The target was carbonyl reductase [NADPH] 1 from Lygus hesperus.

Target sequence: MPGAPEPLELQVVETLKTNYYALKNVCNALFPLLRPHARVVTLSSIAGHLERMVPGEELRKKFADPDLTEEKLDQLMQDFVRDVKDGSYKEKGWPTVPYTAYAVSKVAASALTRIQHQRFLKDPREDIVINHVHPGYVDTDLVGHQGPLTTDQGAEAPVYAALLPANCKSPRGDFIWHTKEIVDWVNGPCPSAW

Starting nanobody, numbered sequentially along the chain: QVQLVESGGGSVQAGGSLRLSCAASGSGFMVIIMGWYRQAPGKQRELVAAIDFSGTTKYADFVKGRFTISRDNAKNTVYLQMNSLKPEDTAVYYCKATMFPLGGGNRLDDYWGQGTQVTVSS

The predicted pose of the binder on its target:
């Protein structure tokens, strides 16, 4: 964002490249190297909550589909780019917030985690667990503090997800809040920021 | 970069109503919490009402159901409906936004509006 805001179409392409496609490429390169009992933590966001961020009911059904594949998720990302380019994305039910590109990229990261969880259930390497985490927000030291977390607290949920005991039954493939609670990604409610 | 633009202040007789609005302009952020503070001459700035992105609200005790805060996430705008106004509500009302810069870890930044005067005459 050097000087002036980029057009939304460029923001979408660049944001998906970084937050979705690069993430997916790293996963594809590293997952064959995982050992049994591995713990994978994908950083999502409060802006990645499906029920909260995607107004279109038909789109939510596609993202929530238990049979969603990586190929179909890639198609949804291509659909978003097209719908932004032709100006129809709000009508099609994509997020209408100014940070729609970020939100969609984080929804996609969470959806990818759910797909990868289903694949790990069938993997011959036992007890590989993947979760998606909203790590929360921390106060700054230089401005008035209204954030819900101290600096030390901002790492707690990702670390918790990374250190789950062997053979835990839960969480697995779940959306984990900064409080370490499991949040219903599909149906909500999305917890408050307090 | 980020600007908060307040509107809706003014003068009204006791018992009257006003609706304040505050829009956060700019890009590259997500607004987490927005709210209103007020400051009367010689007094400390105090919370009036706040709302987060999910719609969860907090109100100061002195509001006692007279004010309602609401939010339009698509516009990054917060509203304060002020009913049953009293002369003691006379103050400068400031919008505050706590926001998350996108691409910058999980650190929050606070921004304040310039303030809008509310004057309630008896």
């Amino acid at each position: 964002m050097p000087g002036a805001p980029e057009p939304l179409e460029l923001q979408v392409v660049e944001t998906l490249k970084t937050n979705y496609y690069a993430l997916k490429n790293v996963c594809n390169a590293l997952f064959p190297l995982l050992r049994p009992h591995a713990r994978v933590v994908t950083l999502s966001s409060i802006a990645g909550h499906l029920e909260r961020m995607v107004p279109g009911e038909e789109l939510r059904k596609k993202f929530a589909d238990p049979d969603l594949t990586e190929e179909k998720l890639d198609q949804l990302m291509q659909d978003f780019v097209r719908d932004v380019k032709d100006g129809s994305y709000k009508e099609k039910g994509w997020p209408t917030v100014p940070y729609t590109a970020y939100a969609v990229s984080k929804v996609a990261a969470s959806a990818l985690t759910r797909i990868q969880h289903q694949r790990f259930l069938k993997d011959p390497r036992e007890d590989i667990v993947i979760n998606h985490v909203h790590p929360g927000y921390v106060d700054t030291d230089l401005v008035g503090h209204q954030g819900p977390l101290t600096t030390d607290q901002g790492a707690e949920a990702p670390v918790y997800a990374a250190l789950l005991p062997a053979n835990c039954k839960s969480p697995r493939g779940d959306f984990i809040w900064h409080t370490k609670e499991i949040v219903d990604w599909v149906n909500g409610p999305c917890p408050s920021a307090w | 970069q980020v600007q908060l633009v307040e509107s809706g202040g003014g003068s009204v007789q006791a018992g009257g109503s006003l609706r304040l609005s505050c829009a956060a302009s700019g890009s590259g952020f997500m607004v987490i919490i927005m709210g209103w503070y007020r400051q009367a001459p010689g007094k400390q700035r105090e919370l009036v009402a706040a709302i987060d992105f999910s719609g969860t609200t907090k109100y100061a005790d002195f509001v006692k159901g007279r004010f309602t805060i609401s939010r339009d996430n698509a516009k990054n705008t917060v509203y304060l409906q002020m009913n049953s106004l009293k002369p003691e509500d006379t103050a400068v009302y400031y919008c505050k936004a706590t926001m998350f810069p996108l691409g910058g870890g999980n650190r929050l930044d606070d921004y304040w509006g310039q303030g809008t005067q509310v004057t309630v005459s008896s």

Nothing was measured; all structures and outcomes here are computed predictions.

Round 1 tried K58V+L102F. Binder K58 in CDR2 lay against target W194, and L102 in CDR3 against target Y102. So changed, the binder was predicted to bind less strongly. V58 kept target W194 and F102 added target Y99, while binder R107 lost target T140. These contacts did not explain the drop, and the starting design remained the baseline.

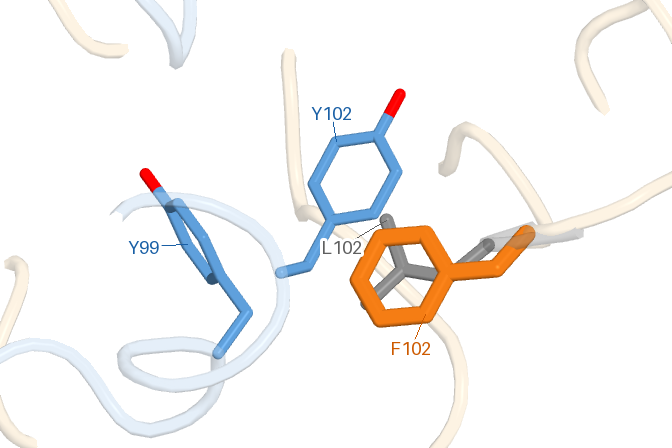
L102F beside target Y99 and Y102, with the old side chain gray, the new one orange and target residues blue. These views use one predicted model apiece and draw its polar contacts as dashes; the text follows the consensus of the predictions, so the two can differ.

Round 2 tried T56S in CDR2, where the threonine touched target S192 and W194 and hydrogen-bonded to W194 through its backbone. The predicted interface was about equal to the baseline's, and the change was not kept. Serine lost target S192 but still touched and hydrogen-bonded to W194, which may have made the methyl group dispensable.

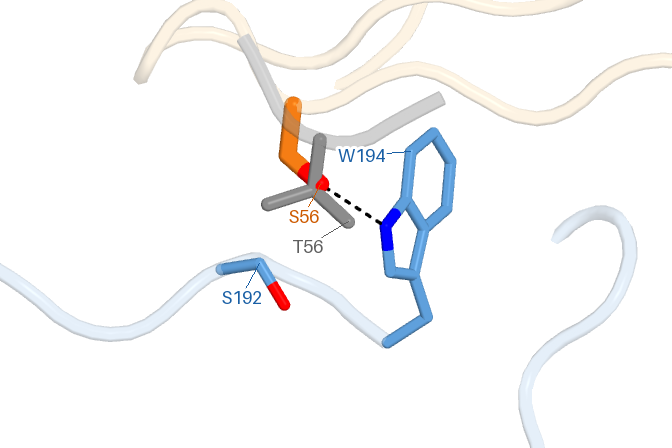
T56S beside target S192 and W194.

Round 3 tried S27M+L102F. S27 in CDR1 grazed target P5, and binder L102 met target Y102. Carrying both, the binder formed a far weaker predicted interaction. No reliable pose emerged to explain it. L102F had now appeared in two losses, but never alone.

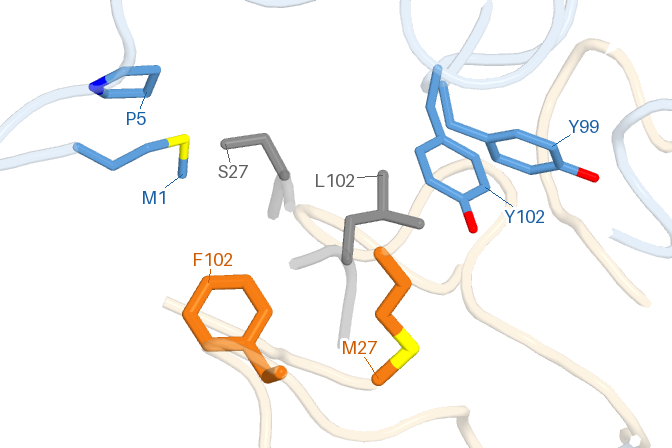
L102F and S27M laid onto the earlier pose, with target M1, P5, Y99 and Y102.

Round 4 tried G28I+M30D in CDR1. G28 had no steady partner, while M30 rested on target I46, A47 and Y99. The computed verdict on binding was unfavorable. The pose shifted, I28 found no partner, and D30 made only a backbone hydrogen bond to target Y99. A short, charged side chain probably suited this largely nonpolar patch poorly, though G28I may have contributed.

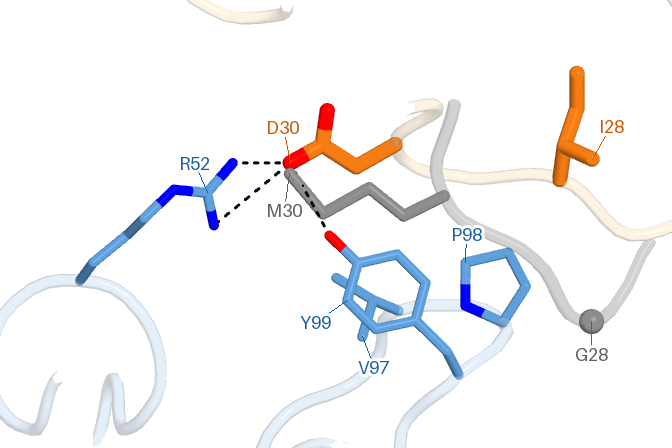
M30D and G28I with target R52, V97, P98 and Y99, the old binder laid onto the new pose.

Round 5 tried T56S+M99I. Binder T56 touched target S192 and W194, and M99 in CDR3 had no lasting contact. The pair was predicted to benefit binding and became the baseline. S56 behaved as before, and I99 stayed off the target. Since T56S alone had been neutral, M99I probably mattered, perhaps because a branched side chain restricted the loop's shape.

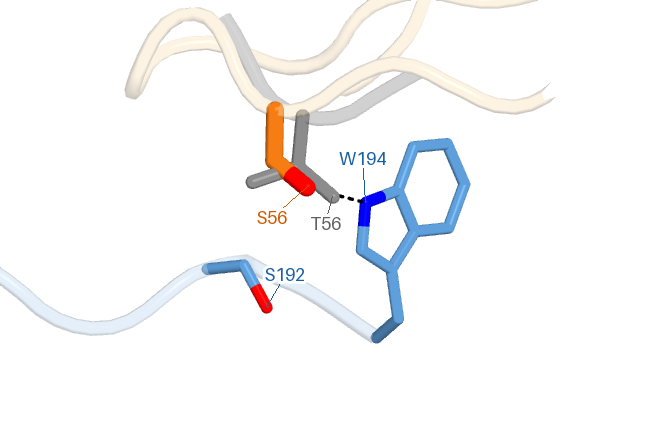
T56S with target S192 and W194.

Round 6 tried F53L+L102V. F53 in CDR2 touched target I46 and made a backbone hydrogen bond to target R52; binder L102 met target Y102. With these changes, the binder was expected to bind less strongly. Both new residues kept those partners, so the smaller side chains may simply have filled the space less well.

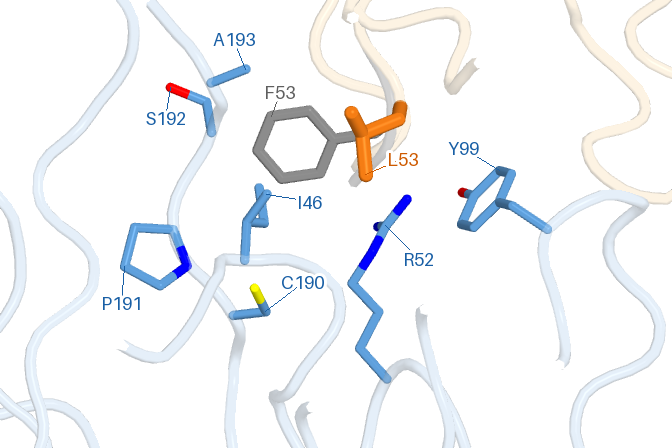
F53L among target I46, R52, Y99 and C190 to A193.

Round 7 tried D52V+L108F. D52 in CDR2 lay along target S192, A193 and W194, hydrogen-bonding to the A193 backbone, and L108 in CDR3 touched target Y137 and P148. The modelled interface was far worse than the baseline's. The binder could not be placed reliably. Valine's side chain cannot make that hydrogen bond, and phenylalanine may have crowded its site, but neither cause was isolated.

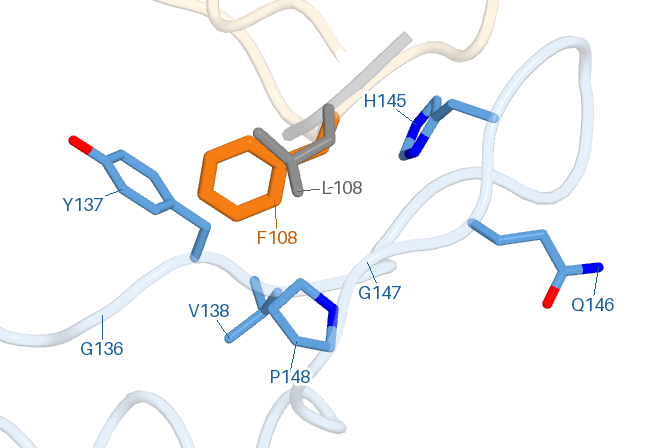
L108F laid onto the earlier pose, near target G136 to V138 and H145 to P148.

Round 8 tried F100S+D109Y in CDR3. F100 leaned on target Y137, and D109 had no stable contact. Carrying the pair, the binder formed a stronger predicted interaction and became the baseline. S100 still met target Y137, while Y109 found no steady partner. Binder I33, F53 and L102 gained target A193, C190 and Y99, respectively. Less bulk at position 100 may have let the binder settle closer, although D109Y could share the credit.

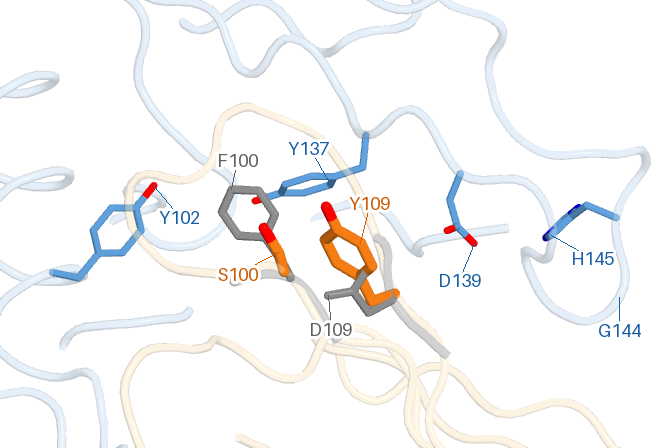
F100S and D109Y with target Y102, Y137, D139, G144 and H145.

Round 9 tried S54P in CDR2, where serine brushed target R52 and C190 to S192. The predicted verdict was neutral, and the baseline stood. Proline reached target I46, but the binder's I33 and F53 lost their new contacts, so gains and losses plausibly cancelled.

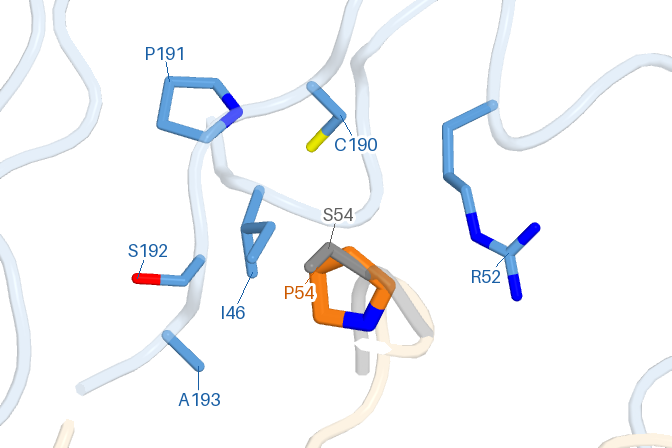
S54P among target I46, R52 and C190 to A193.

Round 10 tried S54P+S100L. Binder S54 skimmed target R52 and C190 to S192, and binder S100 touched target Y137. Together the changes were predicted to be detrimental to binding. P54 met target I46 and C190, and L100 kept target Y137, but binder M30, I33 and F53 lost contacts. With S54P neutral alone, leucine was the likelier cause.

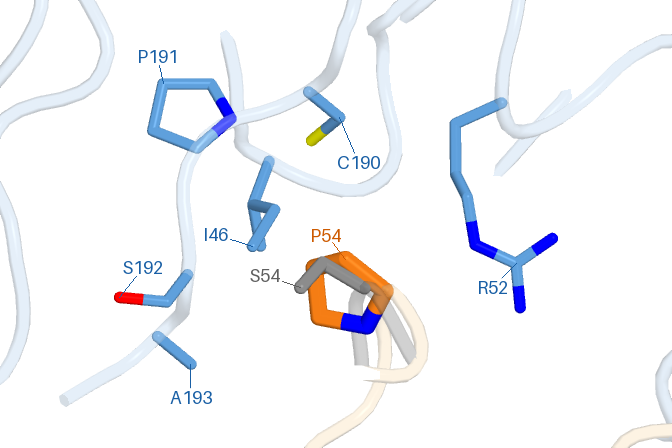
S54P with target I46, R52 and C190 to A193.

Round 11 tried V31P+D110N. V31 in CDR1 grazed target Y99, and D110 in CDR3 grazed target D141. The changed binder was predicted to bind about as strongly and was not kept. P31 settled against target Y99, and N110 brushed target D139. Removing a negative charge near these aspartates brought no evident gain, perhaps because the contact was marginal.

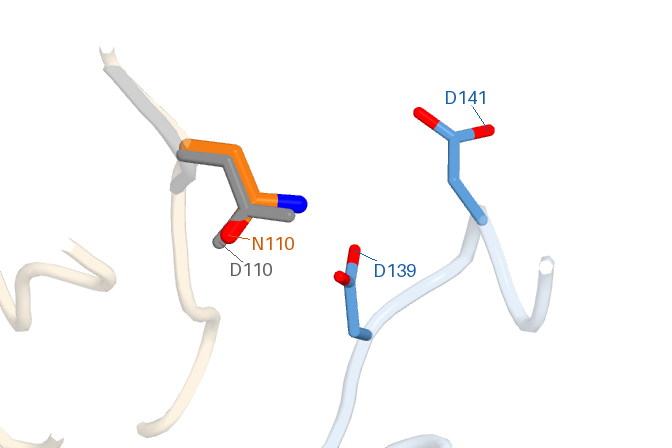
D110N near target D139 and D141.

Round 12 tried I51S in CDR2, where isoleucine only just reached target W194. The predicted interface was better than the baseline's, and the change was carried forward. Serine touched that tryptophan just as lightly, but binder M30 gained target Y102 and binder L108 gained target L142. The benefit was probably indirect, with a smaller residue letting the loops sit differently.

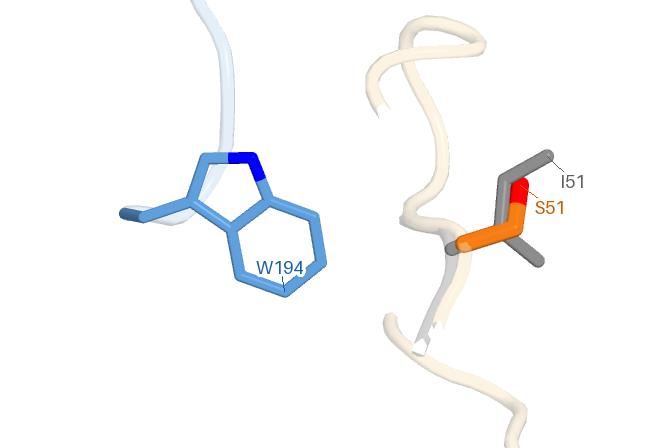
I51S beside target W194.

Round 13 tried V31P+S54P. In this baseline, V31 had no steady partner and S54 rested on target C190. Carrying both prolines, the binder roughly matched the baseline's predicted interaction, and neither was kept. P31 grazed target Y99 and P54 added target I46 and S192. Binder I33 and F53 again lost target A193 and C190, suggesting another even trade.

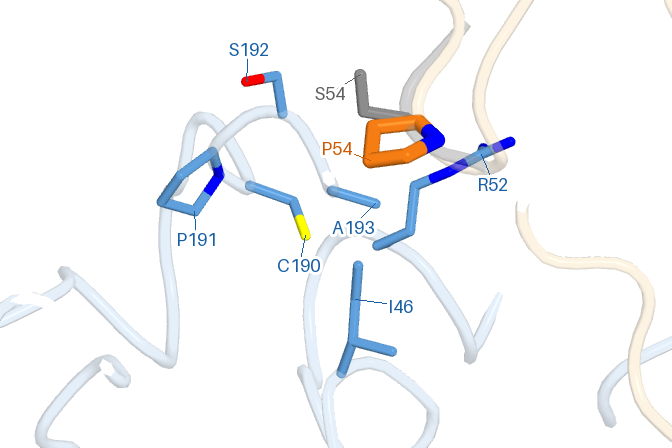
S54P near target I46, R52 and C190 to A193.

Round 14 tried S100L alone, replacing the serine against target Y137. The computed verdict was unfavorable. Leucine kept that contact, but binder M30, I33 and F53 lost target Y102, A193 and C190, respectively. Despite some gains elsewhere, the added bulk seemed to disturb how the other loops were seated.

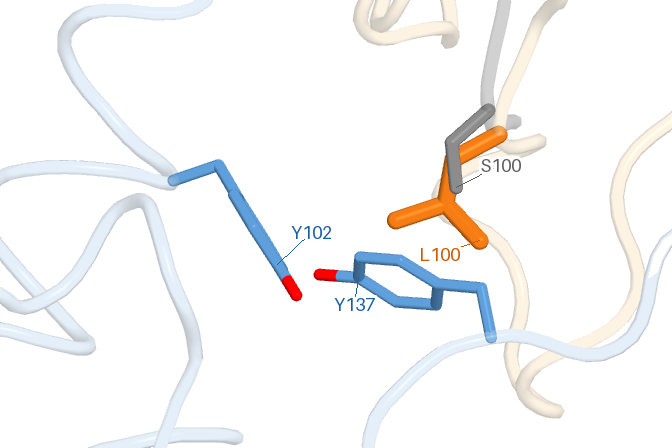
S100L beside target Y102 and Y137.

Round 15 tried S54P+S100L on the current baseline, whose two serines touched target C190 and Y137. The pair was predicted to harm binding. P54 added target I46 and S192 and L100 stayed on target Y137, but the losses of round 14 recurred. Proline's extra contacts apparently did not offset the leucine.

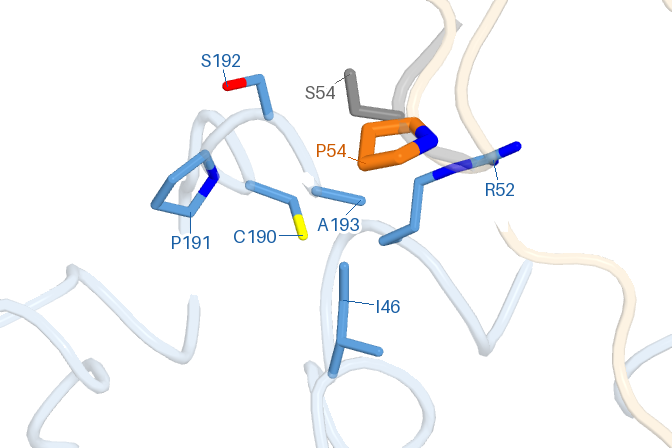
S54P beside target I46, R52 and C190 to A193.

Round 16 tried S54A+S100G at the same serines, which lay against target C190 and Y137. So changed, the binder was predicted to bind far less strongly. A54 merely brushed target R52, C190 and P191, and G100 hardly reached target Y137. Binder N106 also lost its packing against target G136, and binder L108 lost target L142. Glycine may have loosened CDR3, though the lost hydroxyl at position 54 could also have mattered.

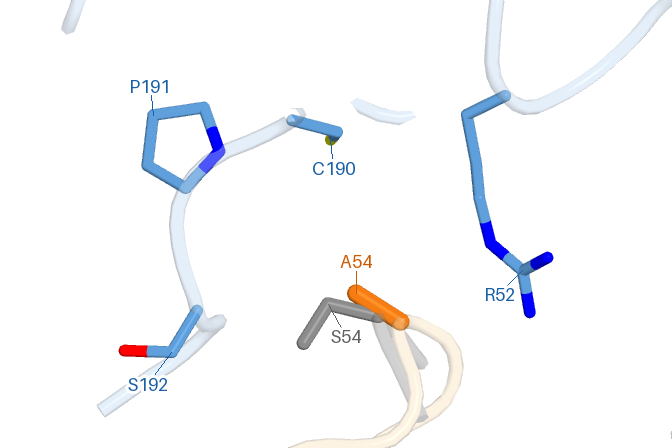
S54A with target R52, C190, P191 and S192.

Round 17 tried V31P+S100L. Binder V31 lacked a steady contact, and S100 met target Y137. The predicted interface was about equal to that of the baseline, which stayed. L100 kept target Y137, and P31 pressed against target Y99, possibly making up for the cost of leucine.

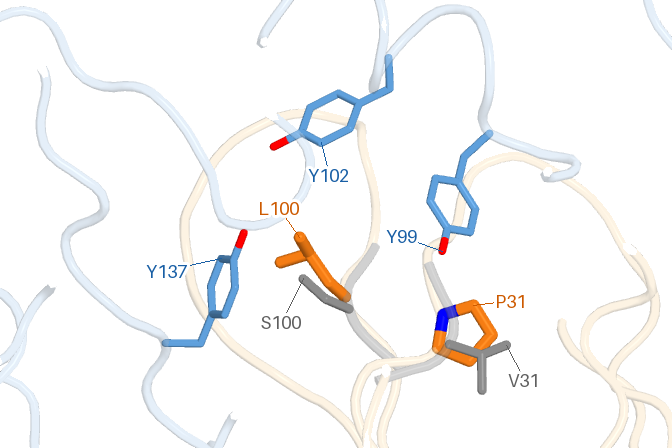
S100L and V31P with target Y99, Y102 and Y137.

The best design came from round 12 and carried I51S+T56S+M99I+F100S+D109Y. It was predicted to bind far better than the start, with a confidently modelled interface.

Final sequence: QVQLVESGGGSVQAGGSLRLSCAASGSGFMVIIMGWYRQAPGKQRELVAASDFSGSTKYADFVKGRFTISRDNAKNTVYLQMNSLKPEDTAVYYCKATISPLGGGNRLYDYWGQGTQVTVSS

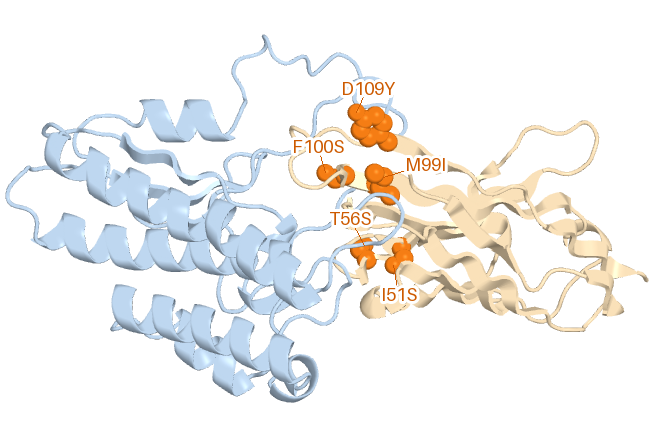
The final complex, with the target pale blue, the binder pale orange and side chains that differ from the start as orange spheres.

Overall, the predictions favored a binder covering three patches. At target C190 to W194, they favored nonpolar binder I33 and A50 together with the hydrogen-bonding D52 and a serine or threonine at 56. Around target I46, R52, Y99 and Y102, they favored sizeable hydrophobic side chains at binder M30, F53 and L102. At target G136 to V138, binder I32 and L108 supplied nonpolar packing, N106 supplied hydrogen bonds, and serine suited position 100. Binder S51, I99 and Y109 came with gains despite little direct contact, though only S51 was tested alone.

The predictions argued against leucine at binder position 100 unless P31 accompanied it. On the evidence of paired changes only, they also disfavored aspartate at 30, valine at 52 with phenylalanine at 108, phenylalanine at 102, and shrinking either 53 and 102 or 54 and 100 together.